Side-chain edits in a minibinder against an IraD/Gp25-like protein

The starting design was a 63-residue minibinder that rested its second and third helices against a helical surface and a neighboring strand of its target, an IraD/Gp25-like domain-containing protein. All structures and binding outcomes described here were computed, and none was measured.

Target sequence: MMYLGMNRQTGRSLTDLDHVRQSVSDILLTPVGSRLERRTYGSLLPELIDWPQNAALRLQIMAATYTAISRWEPRINLTAITITTQQDGKMTVNISGHYQQSAGGFSLSIPVR

Starting binder sequence: PDVRDEFKEFLDYIEKYAKNPGLYNITKNFADEYFAEYPSDDDDGDLTPQDLRTFGETLKGAQ

Predicted starting complex, target first:
Amino acid sequence: MMYLGMNRQTGRSLTDLDHVRQSVSDILLTPVGSRLERRTYGSLLPELIDWPQNAALRLQIMAATYTAISRWEPRINLTAITITTQQDGKMTVNISGHYQQSAGGFSLSIPVR
Amino acid sequence: PDVRDEFKEFLDYIEKYAKNPGLYNITKNFADEYFAEYPSDDDDGDLTPQDLRTFGETLKGAQ
Repeated sequence: MMYLGMNRQTGRSLTDLDHVRQSVSDILLTPVGSRLERRTYGSLLPELIDWPQNAALRLQIMAATYTAISRWEPRINLTAITITTQQDGKMTVNISGHYQQSAGGFSLSIPVR
Repeated sequence: PDVRDEFKEFLDYIEKYAKNPGLYNITKNFADEYFAEYPSDDDDGDLTPQDLRTFGETLKGAQ
């Protein structure tokens, strides 16, 4: 896993934040076990999204999101995870947090369908 | 077993022992939103104490 650089004088650059956002999206959308050389990499999220939509599923999605990001993208501290479901069944996981060494916020919405 | 009581106990535990203060906020926000949909004491919705225990077990792997 490549460490992204930081600009301590001005906070984070947009390029650095874009790489973190891409890293988080990749972690969440990669099924655990799907990478040959890193079988624990990813999240359980792709396995969960086909289940019936209820409060228990939302809780498990939140746990899967939290644990995968905490393990594979340790540079951010999560502050919020919410799940948005549209009337047509589309689902989006919304993530907010802070980069550990700056005051700058981090926010991402990931369509998981 | 009352899922509201299980959530309260779990929130007290993570507030006291969790390394990441964001976990308390994430979990509390979920509980507040969920129980706003079911404000009556005799309607806990679909969530069960086992669902919360499964949630806690998953989170322990991240700590």

From binder helix 2, L23 lay against target Y66, I26 covered the target strand from L78 to I81, F30 met target R58, L59 and M62, and Y34 reached target A55. From binder helix 3, D51, F55, T58, L59 and A62 lined the target helix between A56 and T67. In the binder's loops, N20 hydrogen-bonded to target Y66, and L47 touched target A55 and A56. Each mutant was made from, and compared with, the best design so far, called the parent.

The first mutant carried L59I in binder helix 3, where leucine had packed against target A63 and Y66. Against the starting design, it was predicted to bind better, and it became the parent. Isoleucine kept both partners, while binder Q63 gained a hydrogen bond to target Y66 and binder D51 eased away from target A56. Branching nearer the backbone may have adjusted how the helix sat.

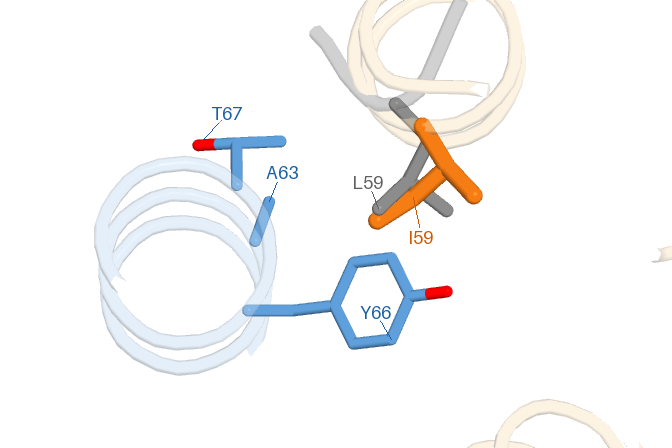
Binder edit L59I beside target A63, Y66 and T67, with the old side chain gray, the new one orange and target residues blue. Only one of the repeated predictions is pictured each time, with dashes for its possible hydrogen bonds; the text counts only contacts that most of the models share.

The next mutant combined F30N, at the ring covering target R58, L59 and M62, with Q63Y, at the terminal residue bonded to target Y66. Applied to the parent, these edits yielded a far looser predicted binder. No reliable placement on the target emerged. A polar amide may have suited the greasy patch poorly, but neither edit was tested alone.

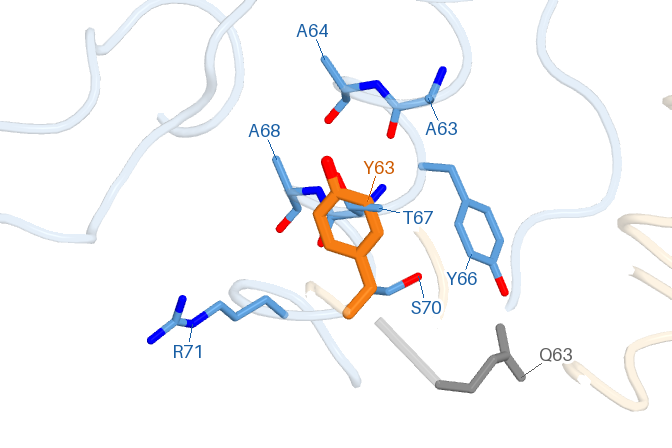
Binder edit Q63Y, laid onto the parent's pose, near target Y66, T67, S70 and R71.

F30I and F55L together replaced that same helix 2 ring and a helix 3 ring that lay on target L59, M62 and A63. Calculations indicated that the pair strongly disfavored complex formation. The binder's position became uncertain. Both replacements were hydrophobic, so shape or volume probably mattered at one or both sites.

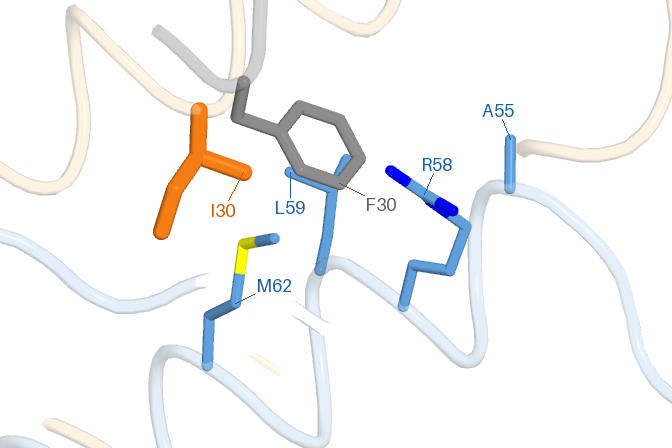
Binder edit F30I with target A55, R58, L59 and M62.

G22F added a ring to helix 2, where glycine had only grazed target L78 and T79. In the model, this mutant seemed to bind less strongly than the parent. F22 met target Y66 and L78 through I81, binder N20 bonded to target Y66, and binder F30 reached target A55. However, binder I26 lost target L78, T79 and A80, suggesting that the ring displaced a better-fitting neighbor.

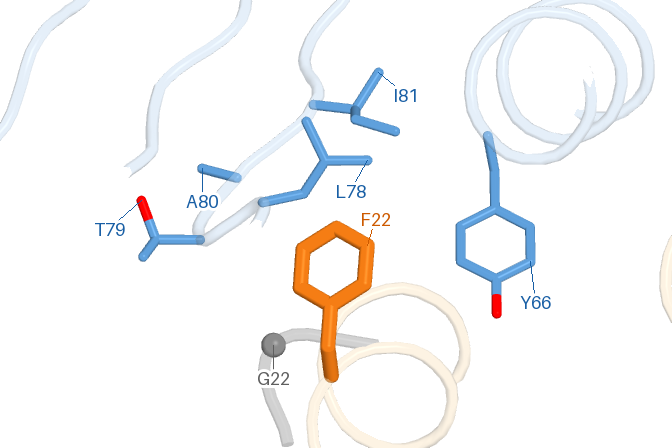
Binder edit G22F with target Y66 and strand residues L78 to I81.

F30V was paired with D51W, changing the ring over target R58, L59 and M62 and a helix 3 aspartate that skimmed target A56 and L59. According to the structural model, the pair greatly decreased binding. There was no dependable arrangement to inspect. Lost packing at valine or crowding by tryptophan could each have contributed.

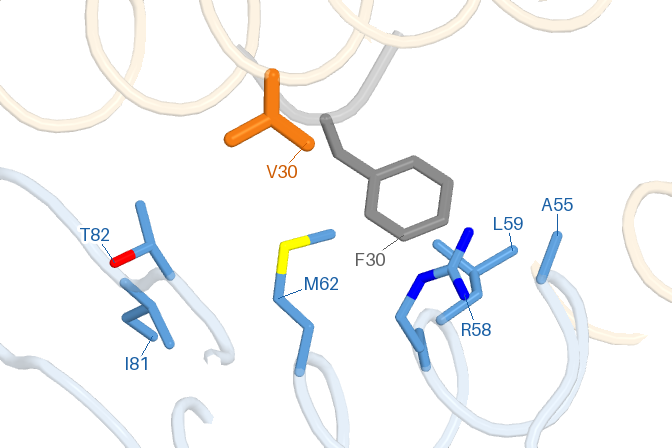
Binder edit F30V, laid onto the parent's pose, near target R58, L59, M62 and I81.

L23F enlarged the helix 2 leucine that leaned on target Y66. With this edit, predicted affinity fell sharply. The mutant found no convincing fit, perhaps because a rigid ring could not occupy the space that had held leucine.

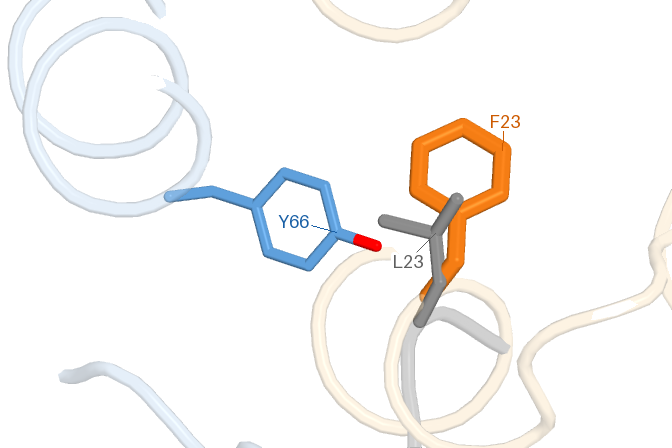
Binder edit L23F next to target Y66.

F30M changed only the binder ring facing target R58, L59 and M62. Relative to the parent, the computed outcome was far worse. Again the complex could not be placed with confidence. This parent apparently depended on phenylalanine in a way that a flexible hydrophobic chain did not satisfy.

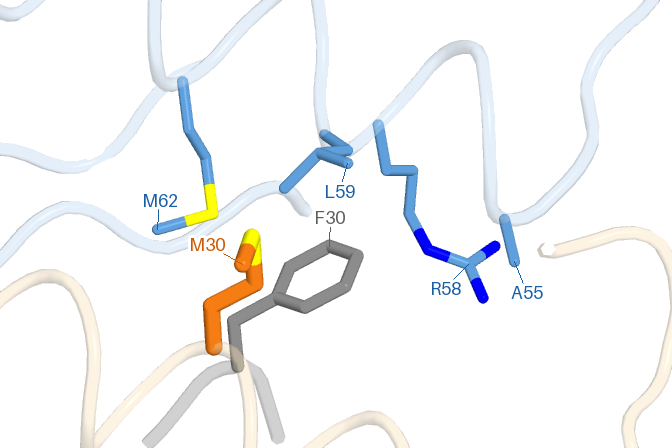
Binder edit F30M among target A55, R58, L59 and M62.

L52V shortened a helix 3 residue that only brushed target L59. The edit yielded a far tighter predicted binder and was carried forward alongside L59I. Valine made the same marginal contact, while binder T58 lost its packing on target A63 and binder Q63 its bond to target Y66. These contacts did not explain the gain, although packing within the binder may have improved.

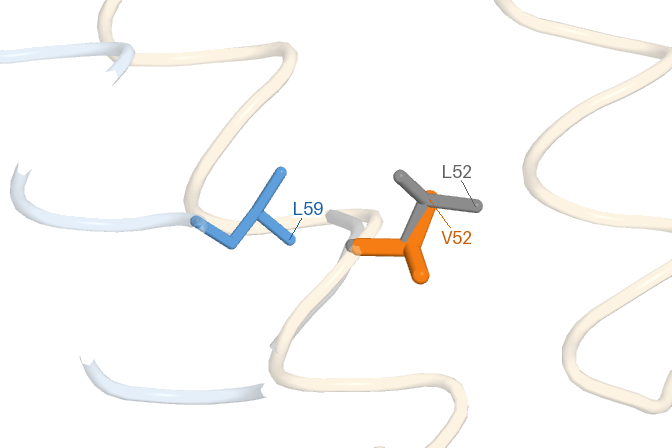
Binder edit L52V beside target L59.

V52M then lengthened that side chain at the fringe of target L59. Calculations indicated that it disfavored complex formation. Methionine gained no closer contact, and binder I26 lost touch with target Y66. With valine ahead of both leucine and methionine, the site appeared to prefer a compact residue.

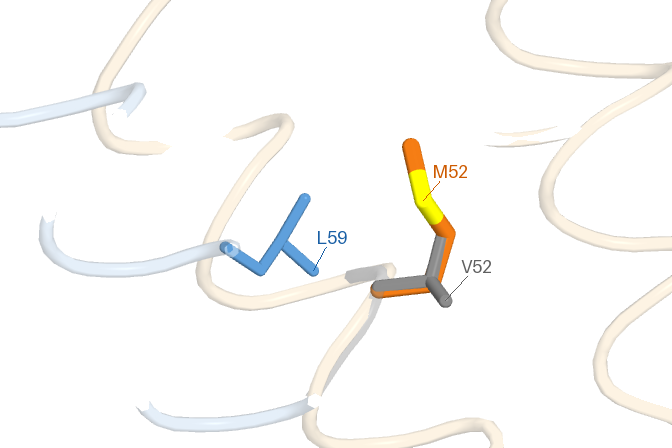
Binder edit V52M beside target L59.

D2S removed a charge from the binder's N-terminal loop, at a position without persistent target contact. The modeled mutant seemed to bind about as strongly as the parent, which was retained. Serine also stayed clear of the target, and a new contact between binder F7 and target L59 brought no evident benefit.

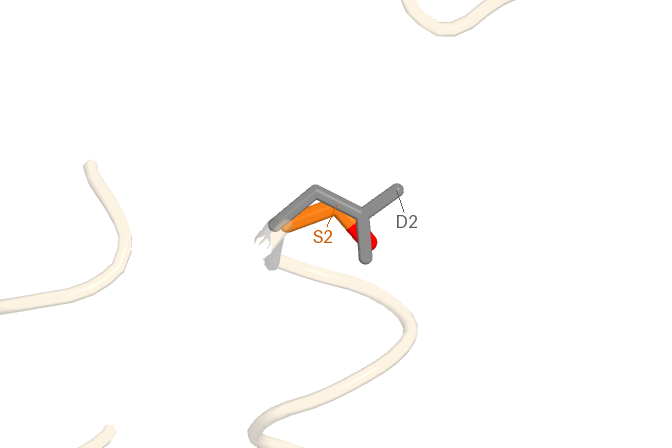
Binder edit D2S, with no target residue near enough to draw.

N20F and I26Q altered a loop asparagine, by now bonded to the backbone of target L78, and the helix 2 isoleucine spanning target M62, Y66 and L78 through I81. According to the model, binding decreased greatly. F20 merely grazed target Y66 and S70. Q26 kept target M62, A80 and I81 and bonded to the I81 backbone, while binder F30 and T58 picked up target A55 and A63, respectively. These additions probably could not repay the lost loop bond and narrower hydrophobic coverage, though the edits were not separated.

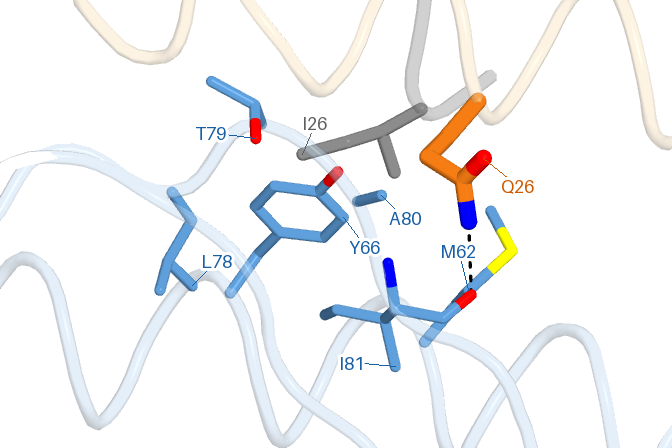
Binder edit I26Q with target M62, Y66 and L78 to I81.

N20V and Y34I replaced the same backbone-bonded asparagine and the helix 2 tyrosine resting on target A55. Through these edits, expected affinity fell steeply. V20, whose side chain could not hydrogen-bond, scarcely reached target Y66. I34 still met target A55, but binder D46 lost target N54. Two poor results without N20 suggested a role for its amide, although both involved a second edit.

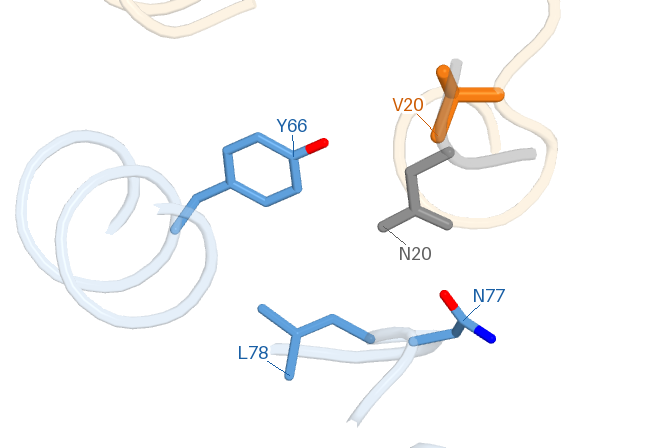
Binder edit N20V near target Y66, N77 and L78.

F30S put a small polar residue in place of the ring on target R58, L59 and M62. Compared with the parent, predicted binding was equivalent, and the edit was not kept. Serine only skimmed target L59 and M62, and binder I26 lost target M62. Meanwhile binder F7 reached target L59, binder N25 bonded to the backbone of target T79, and binder N20 switched from target L78 to Y66. These contacts may have compensated. The earlier F30 edits all preceded L52V, so the tolerance could have reflected the newer parent, serine itself, or both.

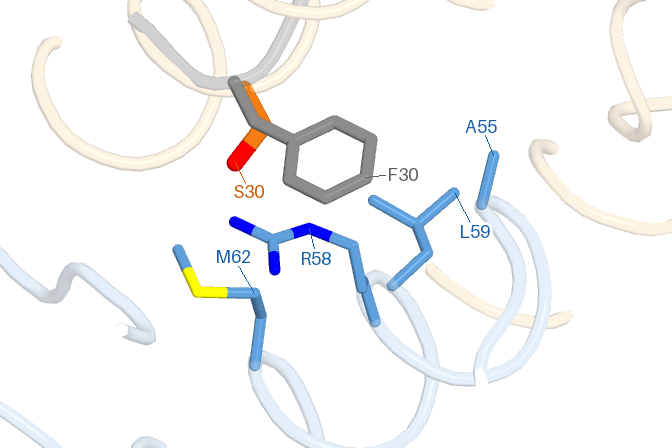
Binder edit F30S with target A55, R58, L59 and M62.

F10I and D51N changed a helix 1 residue with no lasting target contact and the aspartate bordering target A56 and L59. Together they yielded a binder predicted to match the parent, which stayed in place. Neither position changed its contacts. Binder N20 lost its bond to target L78, and binder I26 and I59 lost target Y66 and A63, respectively, suggesting that those particular contacts were dispensable here.

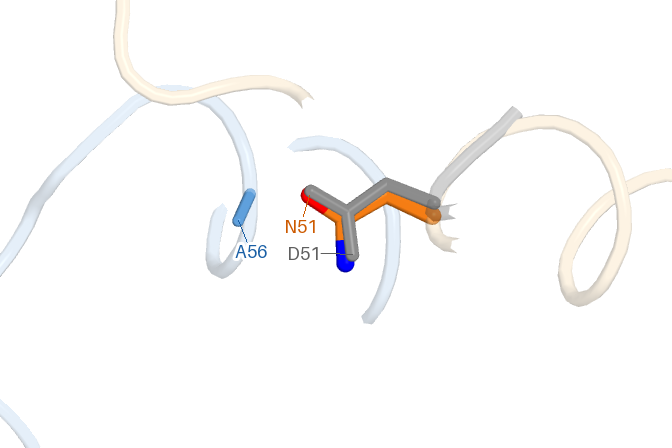
Binder edit D51N beside target A56.

D43E lengthened an acidic loop residue that had no regular partner on the target. Calculations indicated that it was neutral toward complex formation, and it was set aside. Glutamate preserved the charge and likewise made no steady contact, which probably explained the tolerance. Binder F7 again met target L59.

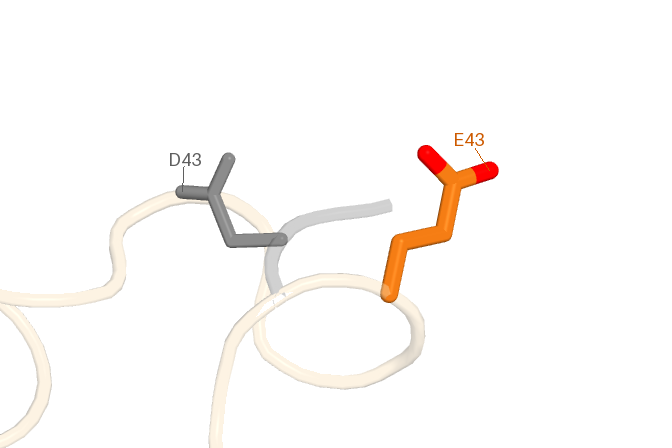
Binder edit D43E, with the old binder laid onto the new pose and no target residue near enough to draw.

D2S was combined with Y13W in helix 1, both at positions without sustained target contact. This mutant seemed, in the model, to bind more strongly than the parent, and both edits were kept. Neither new residue engaged the target steadily, while binder N20 exchanged its bond to the target L78 backbone for one to target Y66. Because D2S alone had been neutral, Y13W was the likely contributor, by itself or with serine. The contacts offered no clear mechanism.

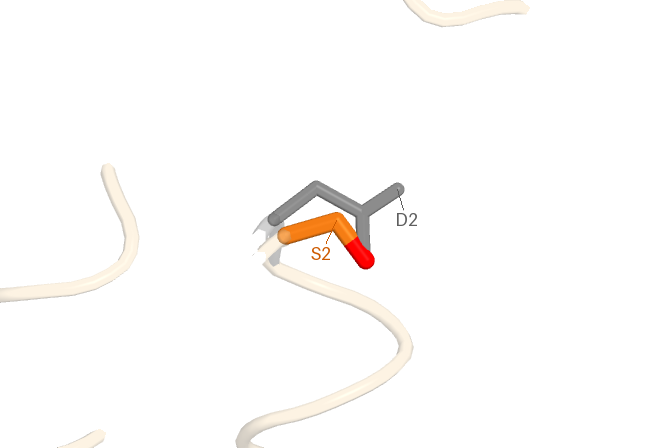
Binder edit D2S, with no target residue within drawing range.

That mutant was the best design overall. It carried D2S, Y13W, L52V and L59I, had a confidently modeled interface, and was predicted to bind far better than the starting design.

Final binder sequence: PSVRDEFKEFLDWIEKYAKNPGLYNITKNFADEYFAEYPSDDDDGDLTPQDVRTFGETIKGAQ

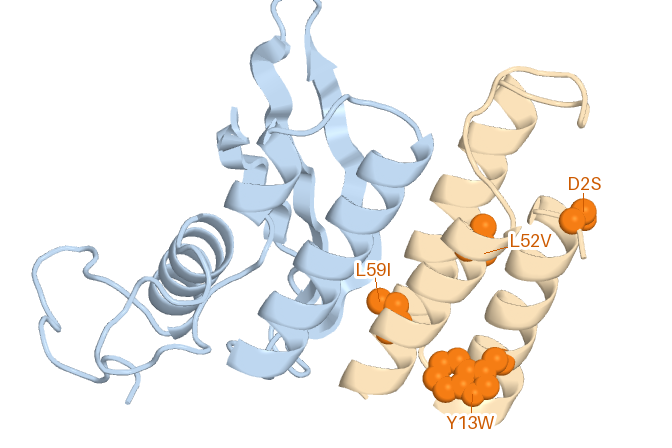
The whole final complex, with the target pale blue, the binder pale orange and side chains that differ from the start as orange spheres.

The predictions favored a binder that covered target L59, M62, A63 and Y66 and the strand from L78 to I81 with well-fitted hydrophobic side chains. On the binder, that meant branched aliphatic residues at L23, I26 and I59, aromatic rings at F30 and F55, and a hydrogen-bonding amide at N20, although the evidence from replacing N20, I26 and F55 came only from paired edits. Binder Y34, L47 and A62 covered the margins. Compact V52 and, in the presence of S2, bulky W13 were favored despite little or no target contact. The predictions argued against rings at binder positions 22 and 23, longer chains at 52, and giving up N20 together with I26 or Y34. They also urged caution at binder F30, whose replacement was tolerated only as serine in a parent that already carried V52.